# A minibinder for an IraD/Gp25-like protein

The target is an IraD/Gp25-like domain-containing protein from Sandaracinus amylolyticus: MMRRGLFDRLESGARQIGEAESIVAHLHALLNARGIVDLTDLVHTLPDGMRSVELTIKKAIESHEPRLAQVSVRHLPGDDALRLDFQVQARLAADPRRALRLRTWVRLPGRFRVD

The starting design is a 63-residue minibinder: MSEEDRREAKQIIATGIVFLANAQAAIKKSKSKKRKKKLERQAVEIVEITIEQLEALRERINN

Folding the sequences together gives this model.
């Protein structure tokens, strides 16, 4: 959720807040779309970490959400092995001074969530 | 069996393997016997869920 710099965004904030929410909604849809986050080729390259999954999610976002640039995905380790959590950080392509920070997660056998 | 069904089966298997790799990493990091046992039980649960998903796919193909 983007909250930092709210004063600067309030002067055109309705459009900018709506854009962030539109981006979040689109990320929710694309992460759950068939074939977008494709793990089938990465299984053989996972020696001990989530690096390949992080890069797959990053690539999926960069390929399908052009309003974001400099996308960074980081696995957030946890105590629940049925759940994978990732932090997503990015910049708005049209205004790189503005950052987006989101959390996405999936719980087996469920779908990706974004907030 | 359609190409879409084949891709779905591969994705179900790959997803299970990713979750198991994550569980294995967590088990290796754990310094608690209690936490290791919990994580090992969850690894079995990942396998069970994966099997259930493949069985559900097989039922859809057979209809």
């Amino acid at each position: 959720m983007m909250r930092r710099g709210l004063f600067d965004r309030l002067e055109s904030g309705a459009r900018q807040i709506g854009e962030a929410e539109s981006i979040v909604a689109h990320l929710h849809a694309l992460l759950n779309a068939r074939g977008i986050v494709d793990l089938t080729d990465l299984v053989h390259t996972l020696p001990d970490g989530m690096r390949s999954v992080e890069l797959t999610i990053k690539k999926a976002i960069e390929s399908h959400e052009p309003r974001l640039a400099q996308v960074s995905v980081r696995h957030l380790p946890g105590d629940d092995a049925l759940r994978l959590d990732f932090q997503v950080q990015a910049r708005l392509a049209a205004d790189p001074r503005r950052a987006l920070r989101l959390r996405t997660w999936v719980r087996l056998p469920g779908r990706f969530r974004v907030d | 069996m359609s190409e879409e069904d084949r891709r779905e089966a591969k994705q179900i298997i790959a997803t299970g393997i990713v979750f198991l790799a994550n569980a294995q990493a967590a088990i290796k990091k754990s310094k608690s016997k209690k936490r290791k046992k919990k994580l090992e039980r969850q690894a079995v649960e990942i396998v069970e869920i994966t099997i259930e998903q493949l069985e559900a796919l097989r039922e859809r193909i057979n209809n």

The site combines the target's hydrophobic Leu46, Met50, Leu82, Leu84 and Leu108 with charged loop residues such as Asp38, Asp79, Asp80 and Arg111. The binder meets it with helices 1 and 2. All structures and binding outcomes here are computed, and none comes from an experiment.

Each candidate is built on and compared with the reference, the best design so far. Changes are always to the binder, and target residues are identified as such.

## The hydrophobic patch and the acidic loop

Q: What does Phe19Ala do in helix 1?

A: The candidate is predicted to bind far more weakly. Phe19 lies against target Leu82, Arg83, Leu84 and Leu108, whereas alanine only grazes the patch. Binder Ile46 and Ile49 also lose target Leu108, suggesting that the ring anchors the surrounding packing.

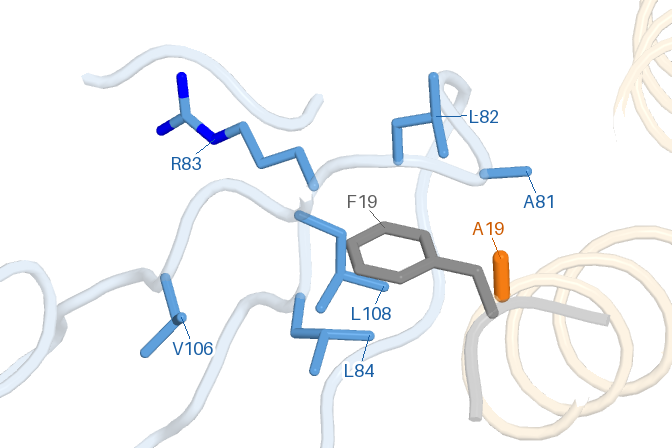
Phe19Ala near target Leu82, Leu84 and Leu108, with the old side chain gray, the new one orange and target residues blue. Here and below, any dashes link polar atoms that lie close in one sampled model; only those that persist from model to model count as bonds in the text.

Q: How does Ile17Phe in helix 1 fare with Gln42Lys in helix 2?

A: Predicted affinity is lower. Phe17 reaches target Leu46, where isoleucine only brushed target Val43. Lys42 rests on target Leu82 but gives up glutamine's hydrogen bonds to target Asp80 and the Ala81 backbone. That loss may outweigh the new packing, though neither change is tested alone.

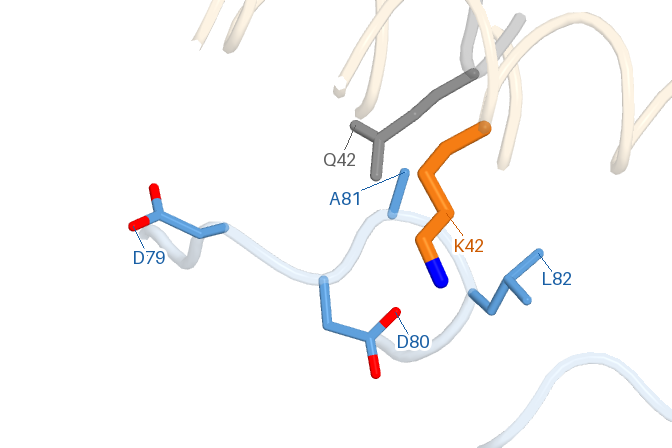
Gln42Lys beside target Asp80, Ala81 and Leu82.

Q: What about Gln11Leu and Phe19His, both in helix 1?

A: This pair is predicted to bind much more weakly, and no reliable bound arrangement emerges. Leucine cannot make Gln11's side-chain hydrogen bond to the target's Val37 backbone, and histidine is smaller and more polar than Phe19. Either could contribute.

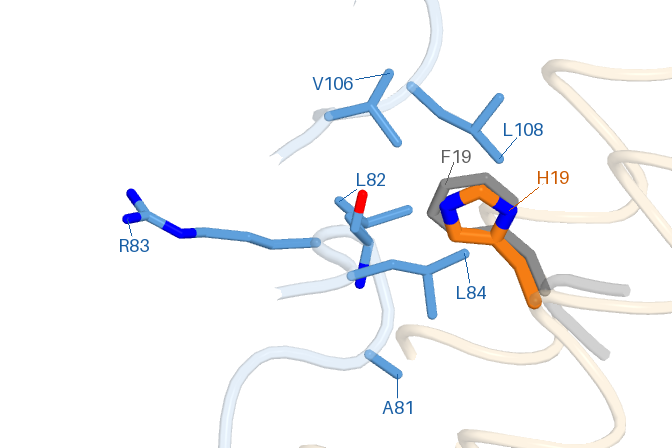
Phe19His with target Leu82, Leu84 and Leu108.

Q: What follows from Asn22Phe in helix 1 and Ile46Tyr in helix 2?

A: Predicted affinity is far lower, and the binder's placement is uncertain. In the reference, Asn22 touches target Met50 and Leu84, and Ile46 touches target Ala81, Leu82 and Leu108. Large rings might crowd these occupied spaces.

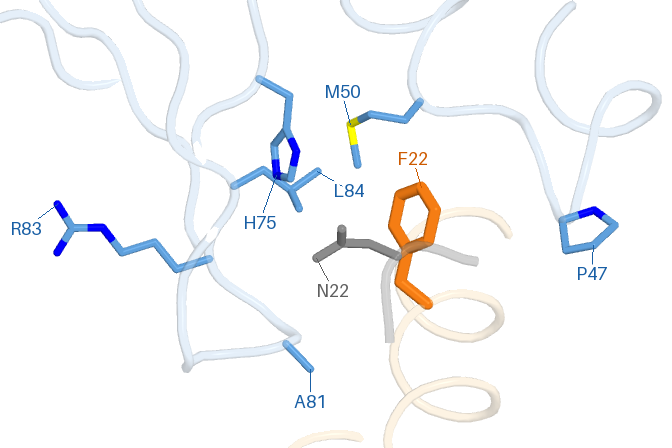
Asn22Phe among target Met50, His75 and Leu84.

Q: What is the effect of Ile49Thr in helix 2?

A: Predicted affinity is essentially unchanged, so the reference stays. The smaller, more polar threonine keeps isoleucine's contact with target Leu108 and loses target Pro109, which appears dispensable here.

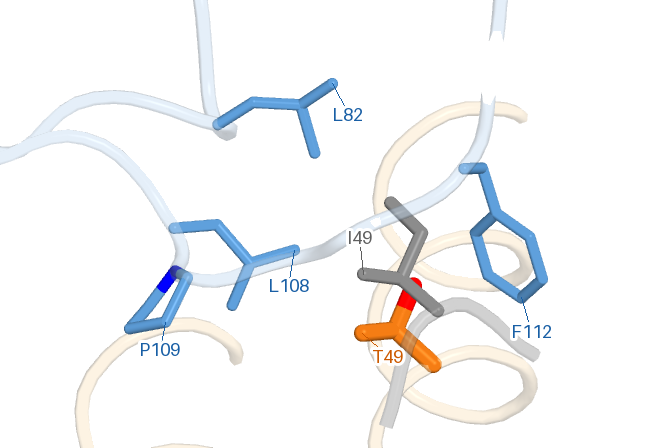
Ile49Thr next to target Leu108 and Pro109.

Q: How do Leu39Lys and Gln42Lys act together in helix 2?

A: The candidate is predicted to bind far more weakly and finds no convincing placement. Binder Leu39 only skimmed target Asp79 and Ala81, while Gln42 hydrogen-bonded to that loop. Adding positive charge near an acidic loop does not appear to be enough.

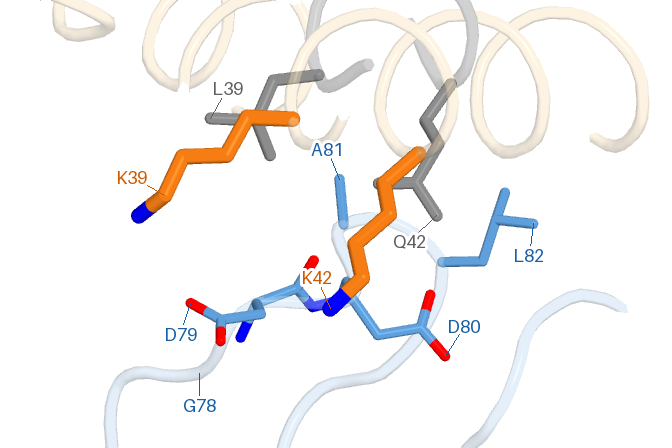
Gln42Lys and Leu39Lys laid onto the reference's pose, near target Asp79, Asp80 and Ala81.

## The middle of helix 1

Q: What happens with Phe19Tyr and Ala26Ser?

A: This candidate is predicted to bind more tightly and becomes the reference. Tyr19 keeps phenylalanine's packing, adds target Arg107, and hydrogen-bonds to the target backbone at Val106 and Leu108. Ser26 bonds to the target's Gly78 backbone, where alanine had no steady contact. Both new hydroxyls seem to find partners, so the credit cannot be divided.

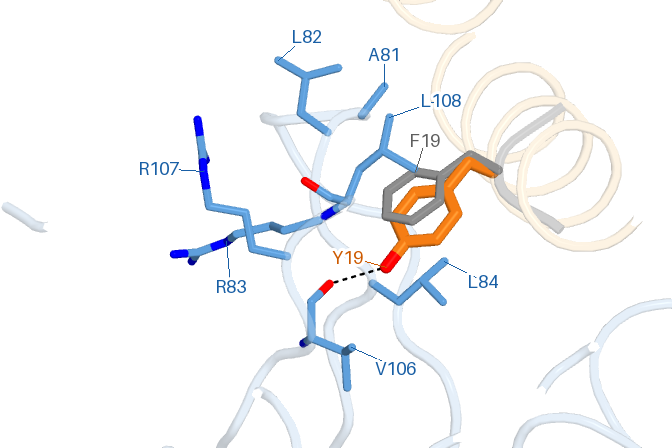
Phe19Tyr with target Leu82, Leu84, Val106, Arg107 and Leu108.

Q: What does Ala23Ile do?

A: Predicted affinity is much lower. Isoleucine presses on target Ala81, which alanine barely reached, but binder Asn22 loses its hydrogen bonds to target His75 and the Arg83 backbone, and Tyr19 leaves target Arg107. The added bulk probably displaces these neighbours.

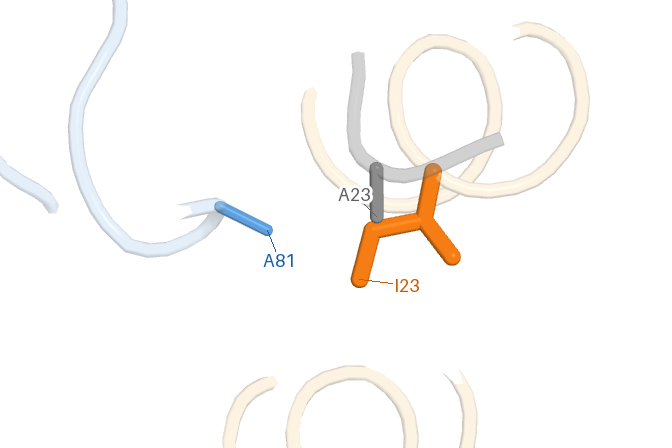
Ala23Ile facing target Ala81.

Q: How does Ala21Tyr fare alongside Ala56Leu in helix 2?

A: Predicted affinity is higher, and both changes are carried forward. Ala21 only brushed target Met50, while tyrosine's ring rests on target Leu46. Position 56 has no steady target contact before or after. The added hydrophobic packing is a plausible cause, but an indirect effect of Leu56 remains possible.

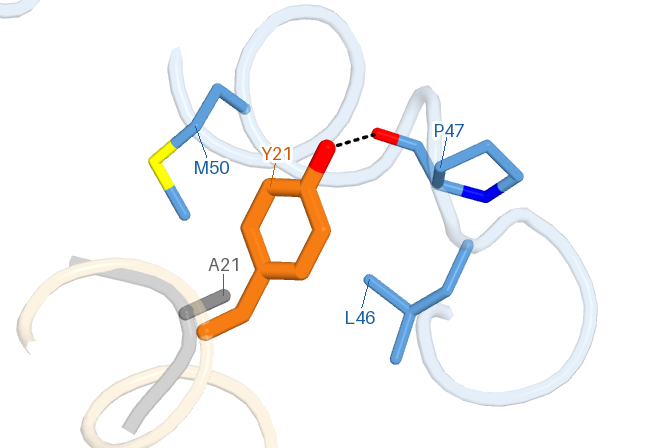
Ala21Tyr by target Leu46, Pro47 and Met50.

Q: What comes of Tyr19Phe with Asn22Val?

A: The pair is predicted to bind more weakly. Phe19 still covers the patch but lacks the hydroxyl that bonds to the target backbone, in this reference at Val106 and Arg107. Val22 touches target Met50 and Leu84 but cannot make asparagine's hydrogen bond to target His75. Packing alone seems a poor replacement.

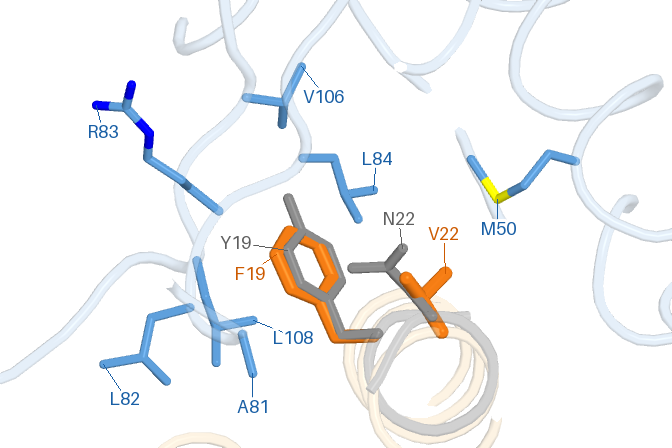
Tyr19Phe and Asn22Val with target Met50, Leu84, Val106 and Leu108.

## The rim and the face of helix 1

Q: What is the effect of Glu52Leu in helix 2?

A: Predicted affinity is about the same, and the change is not kept. Glutamate's salt bridge to target Arg111 disappears, and leucine finds no lasting partner. The bridge seems to add little in this reference.

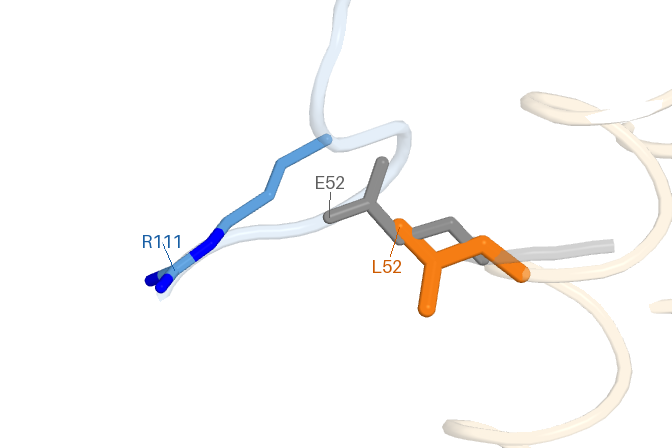
Glu52Leu opposite target Arg111.

Q: How do Tyr19Phe and Ala23Gln combine?

A: They are predicted to bind much more weakly. Phe19 again loses the backbone hydrogen bonds, while Gln23, like alanine, hardly meets target Ala81. Binder Lys38 and Gln42 lose their bonds to target Asp79 and Asp80. Bulk at 23 may again disturb nearby contacts, although the missing hydroxyl could also matter.

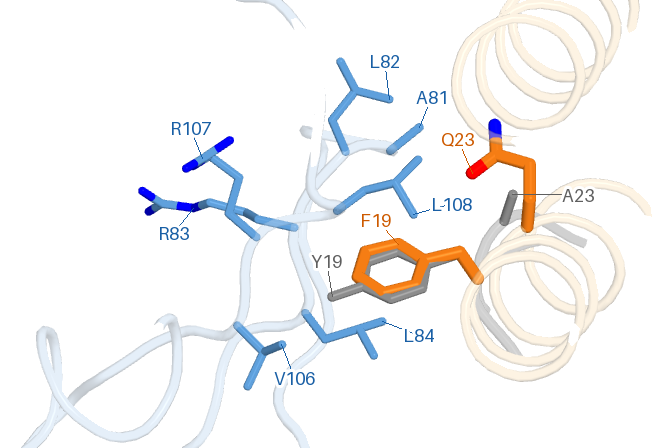
Tyr19Phe and Ala23Gln near target Ala81, Val106 and Arg107.

Q: What does Gln11Met do in helix 1?

A: The candidate is predicted to bind more tightly and is the new reference. Gln11 had already lost its starting hydrogen bond, and both it and methionine only graze target Asp38 and Thr40. Binder Val18 gains target Leu46 while Ile46 loses target Leu82. These contacts do not clearly explain the gain.

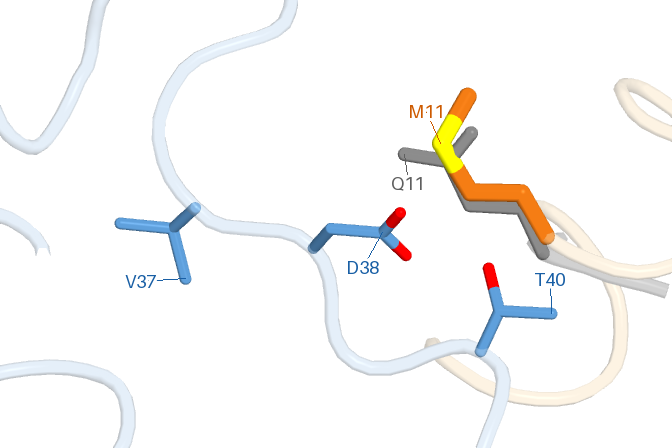
Gln11Met near target Val37, Asp38 and Thr40.

Q: And Ala14Val, a turn further along?

A: Predicted affinity is lower. Alanine rests on target Thr40, and valine additionally reaches target Leu39 and Val43. However, binder Ile17 loses target Val43 and Val18 shifts off target Leu46. The branched side chain may gain its contacts at its neighbours' expense.

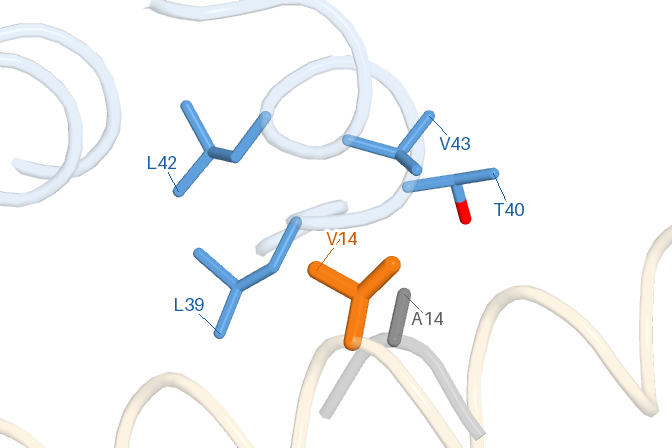
Ala14Val against target Leu39, Thr40 and Val43.

## The polar contacts and their neighbours

Q: What results from Asn22Gln in helix 1 with Lys38Glu in helix 2?

A: The candidate is predicted to bind more weakly. Gln22 keeps the bond to target His75 and adds bonds to the target backbone at Ala81 and Arg83. Glu38 loses lysine's bond to the target's Asp79 backbone, and binder Gln42 loses its bond to target Asp80. Repulsion from the acidic loop is plausible, but the changes are not separated.

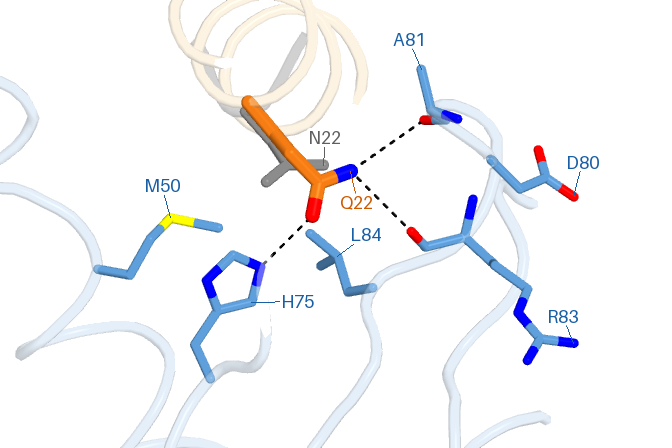
Asn22Gln with target His75, Ala81 and Arg83.

Q: How does Glu52Leu fare now that the reference carries Met11?

A: Here predicted affinity is lower. The salt bridge to target Arg111 is lost again, and this time binder Ile17 and Val18 also lose target Val43 and Leu46. The bridge's value may depend on the rest of the design.

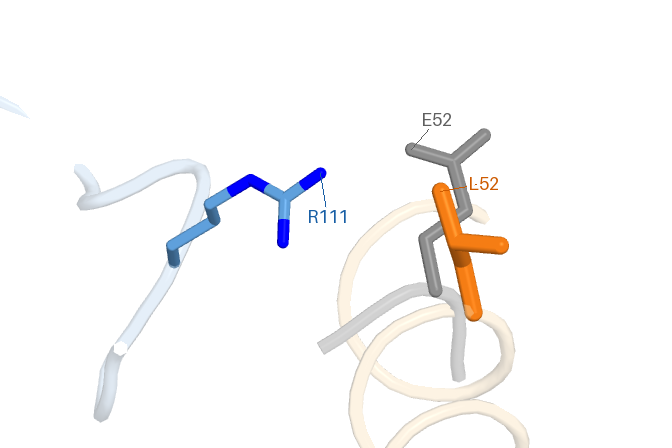
Glu52Leu beside target Arg111.

Q: What about Arg7Asn in helix 1 with Ile49Leu in helix 2?

A: This pair is predicted to bind more weakly. The short, neutral Asn7 loses arginine's salt bridge to target Asp38. Leu49 keeps contact with target Leu108, but binder Tyr19 loses its hold on target Arg107. Either the lost charge or the altered shape could be responsible.

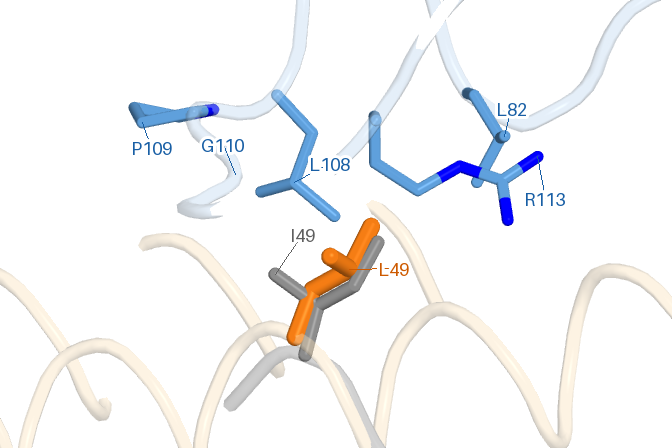
Ile49Leu near target Leu82, Leu108 and Pro109.

Q: What do Ala14Gly in helix 1 and Arg35Phe in helix 2 do?

A: Predicted affinity is lower. Glycine gives up alanine's packing on target Thr40 and generally destabilizes helices. Phe35 still touches target Asp79 but cannot form arginine's salt bridge. Binder Met11's new contacts with target Asp38, Leu39 and Thr40 apparently do not compensate.

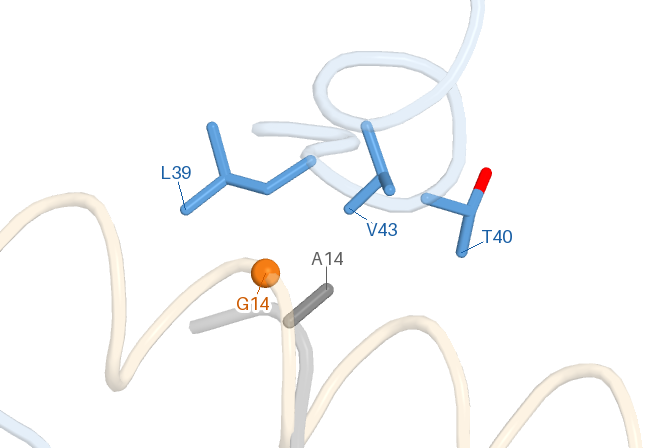
Ala14Gly by target Leu39, Thr40 and Val43.

Q: How does Tyr21Leu in helix 1 fare with Gln42His in helix 2?

A: The candidate is predicted to bind far more weakly. Leu21 still meets target Leu46, and His42 keeps the bond to the target's Ala81 backbone but loses the one to Asp80. Binder Ile17, Val18 and Lys38 also lose contacts, so both helices may be less well seated.

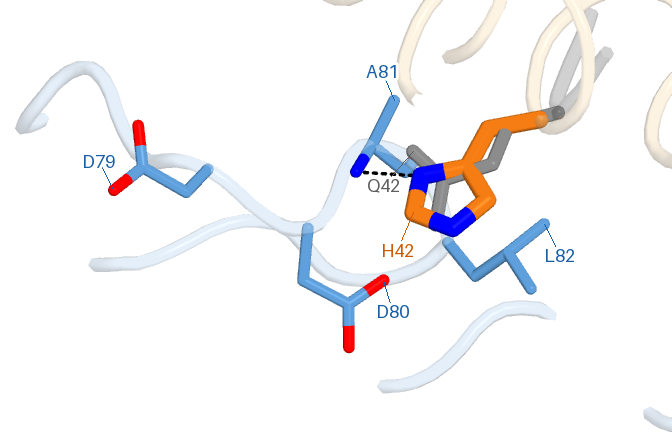
Gln42His with target Asp80, Ala81 and Leu82.

## What this target wants

The best design carries Gln11Met, Phe19Tyr, Ala21Tyr, Ala26Ser and Ala56Leu, and is predicted to bind far more tightly than the start, with a confidently modelled interface: MSEEDRREAKMIIATGIVYLYNAQASIKKSKSKKRKKKLERQAVEIVEITIEQLELLRERINN

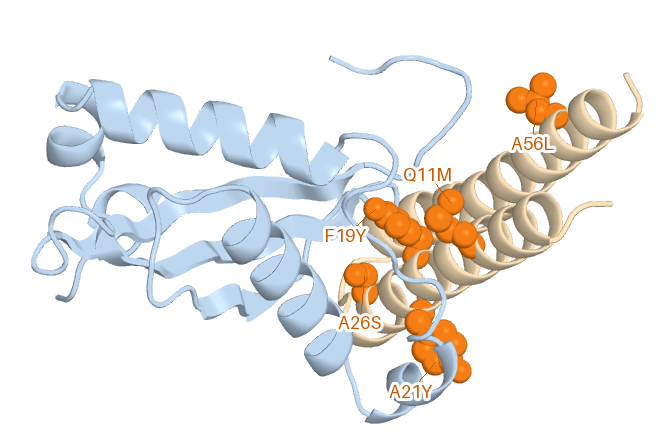
The final complex, with the target pale blue, the binder pale orange and side chains that differ from the start as orange spheres.

The predictions favor a large aromatic at binder position 19, on the target's Leu82, Leu84 and Leu108 patch, preferably a tyrosine that also bonds to the nearby backbone. Binder Ile17, Val18 and Tyr21 cover target Val43 and Leu46, while Ile46 and Ile49 meet target Leu108, with threonine tolerated at 49. Methionine is favored at 11, for unclear reasons.

Around this packing, the predictions favor matched polar side chains: binder Asn22 for target His75, Arg35, Lys38 and Gln42 for the target's Asp79 and Asp80 loop, Arg7 for target Asp38, and Glu52 for target Arg111. Most of these preferences rest on paired changes and are therefore tentative.

The predictions favor keeping alanine at 14 and 23, and avoiding a small residue at 19, a negative charge facing the acidic loop, and added bulk that displaces established hydrogen bonds.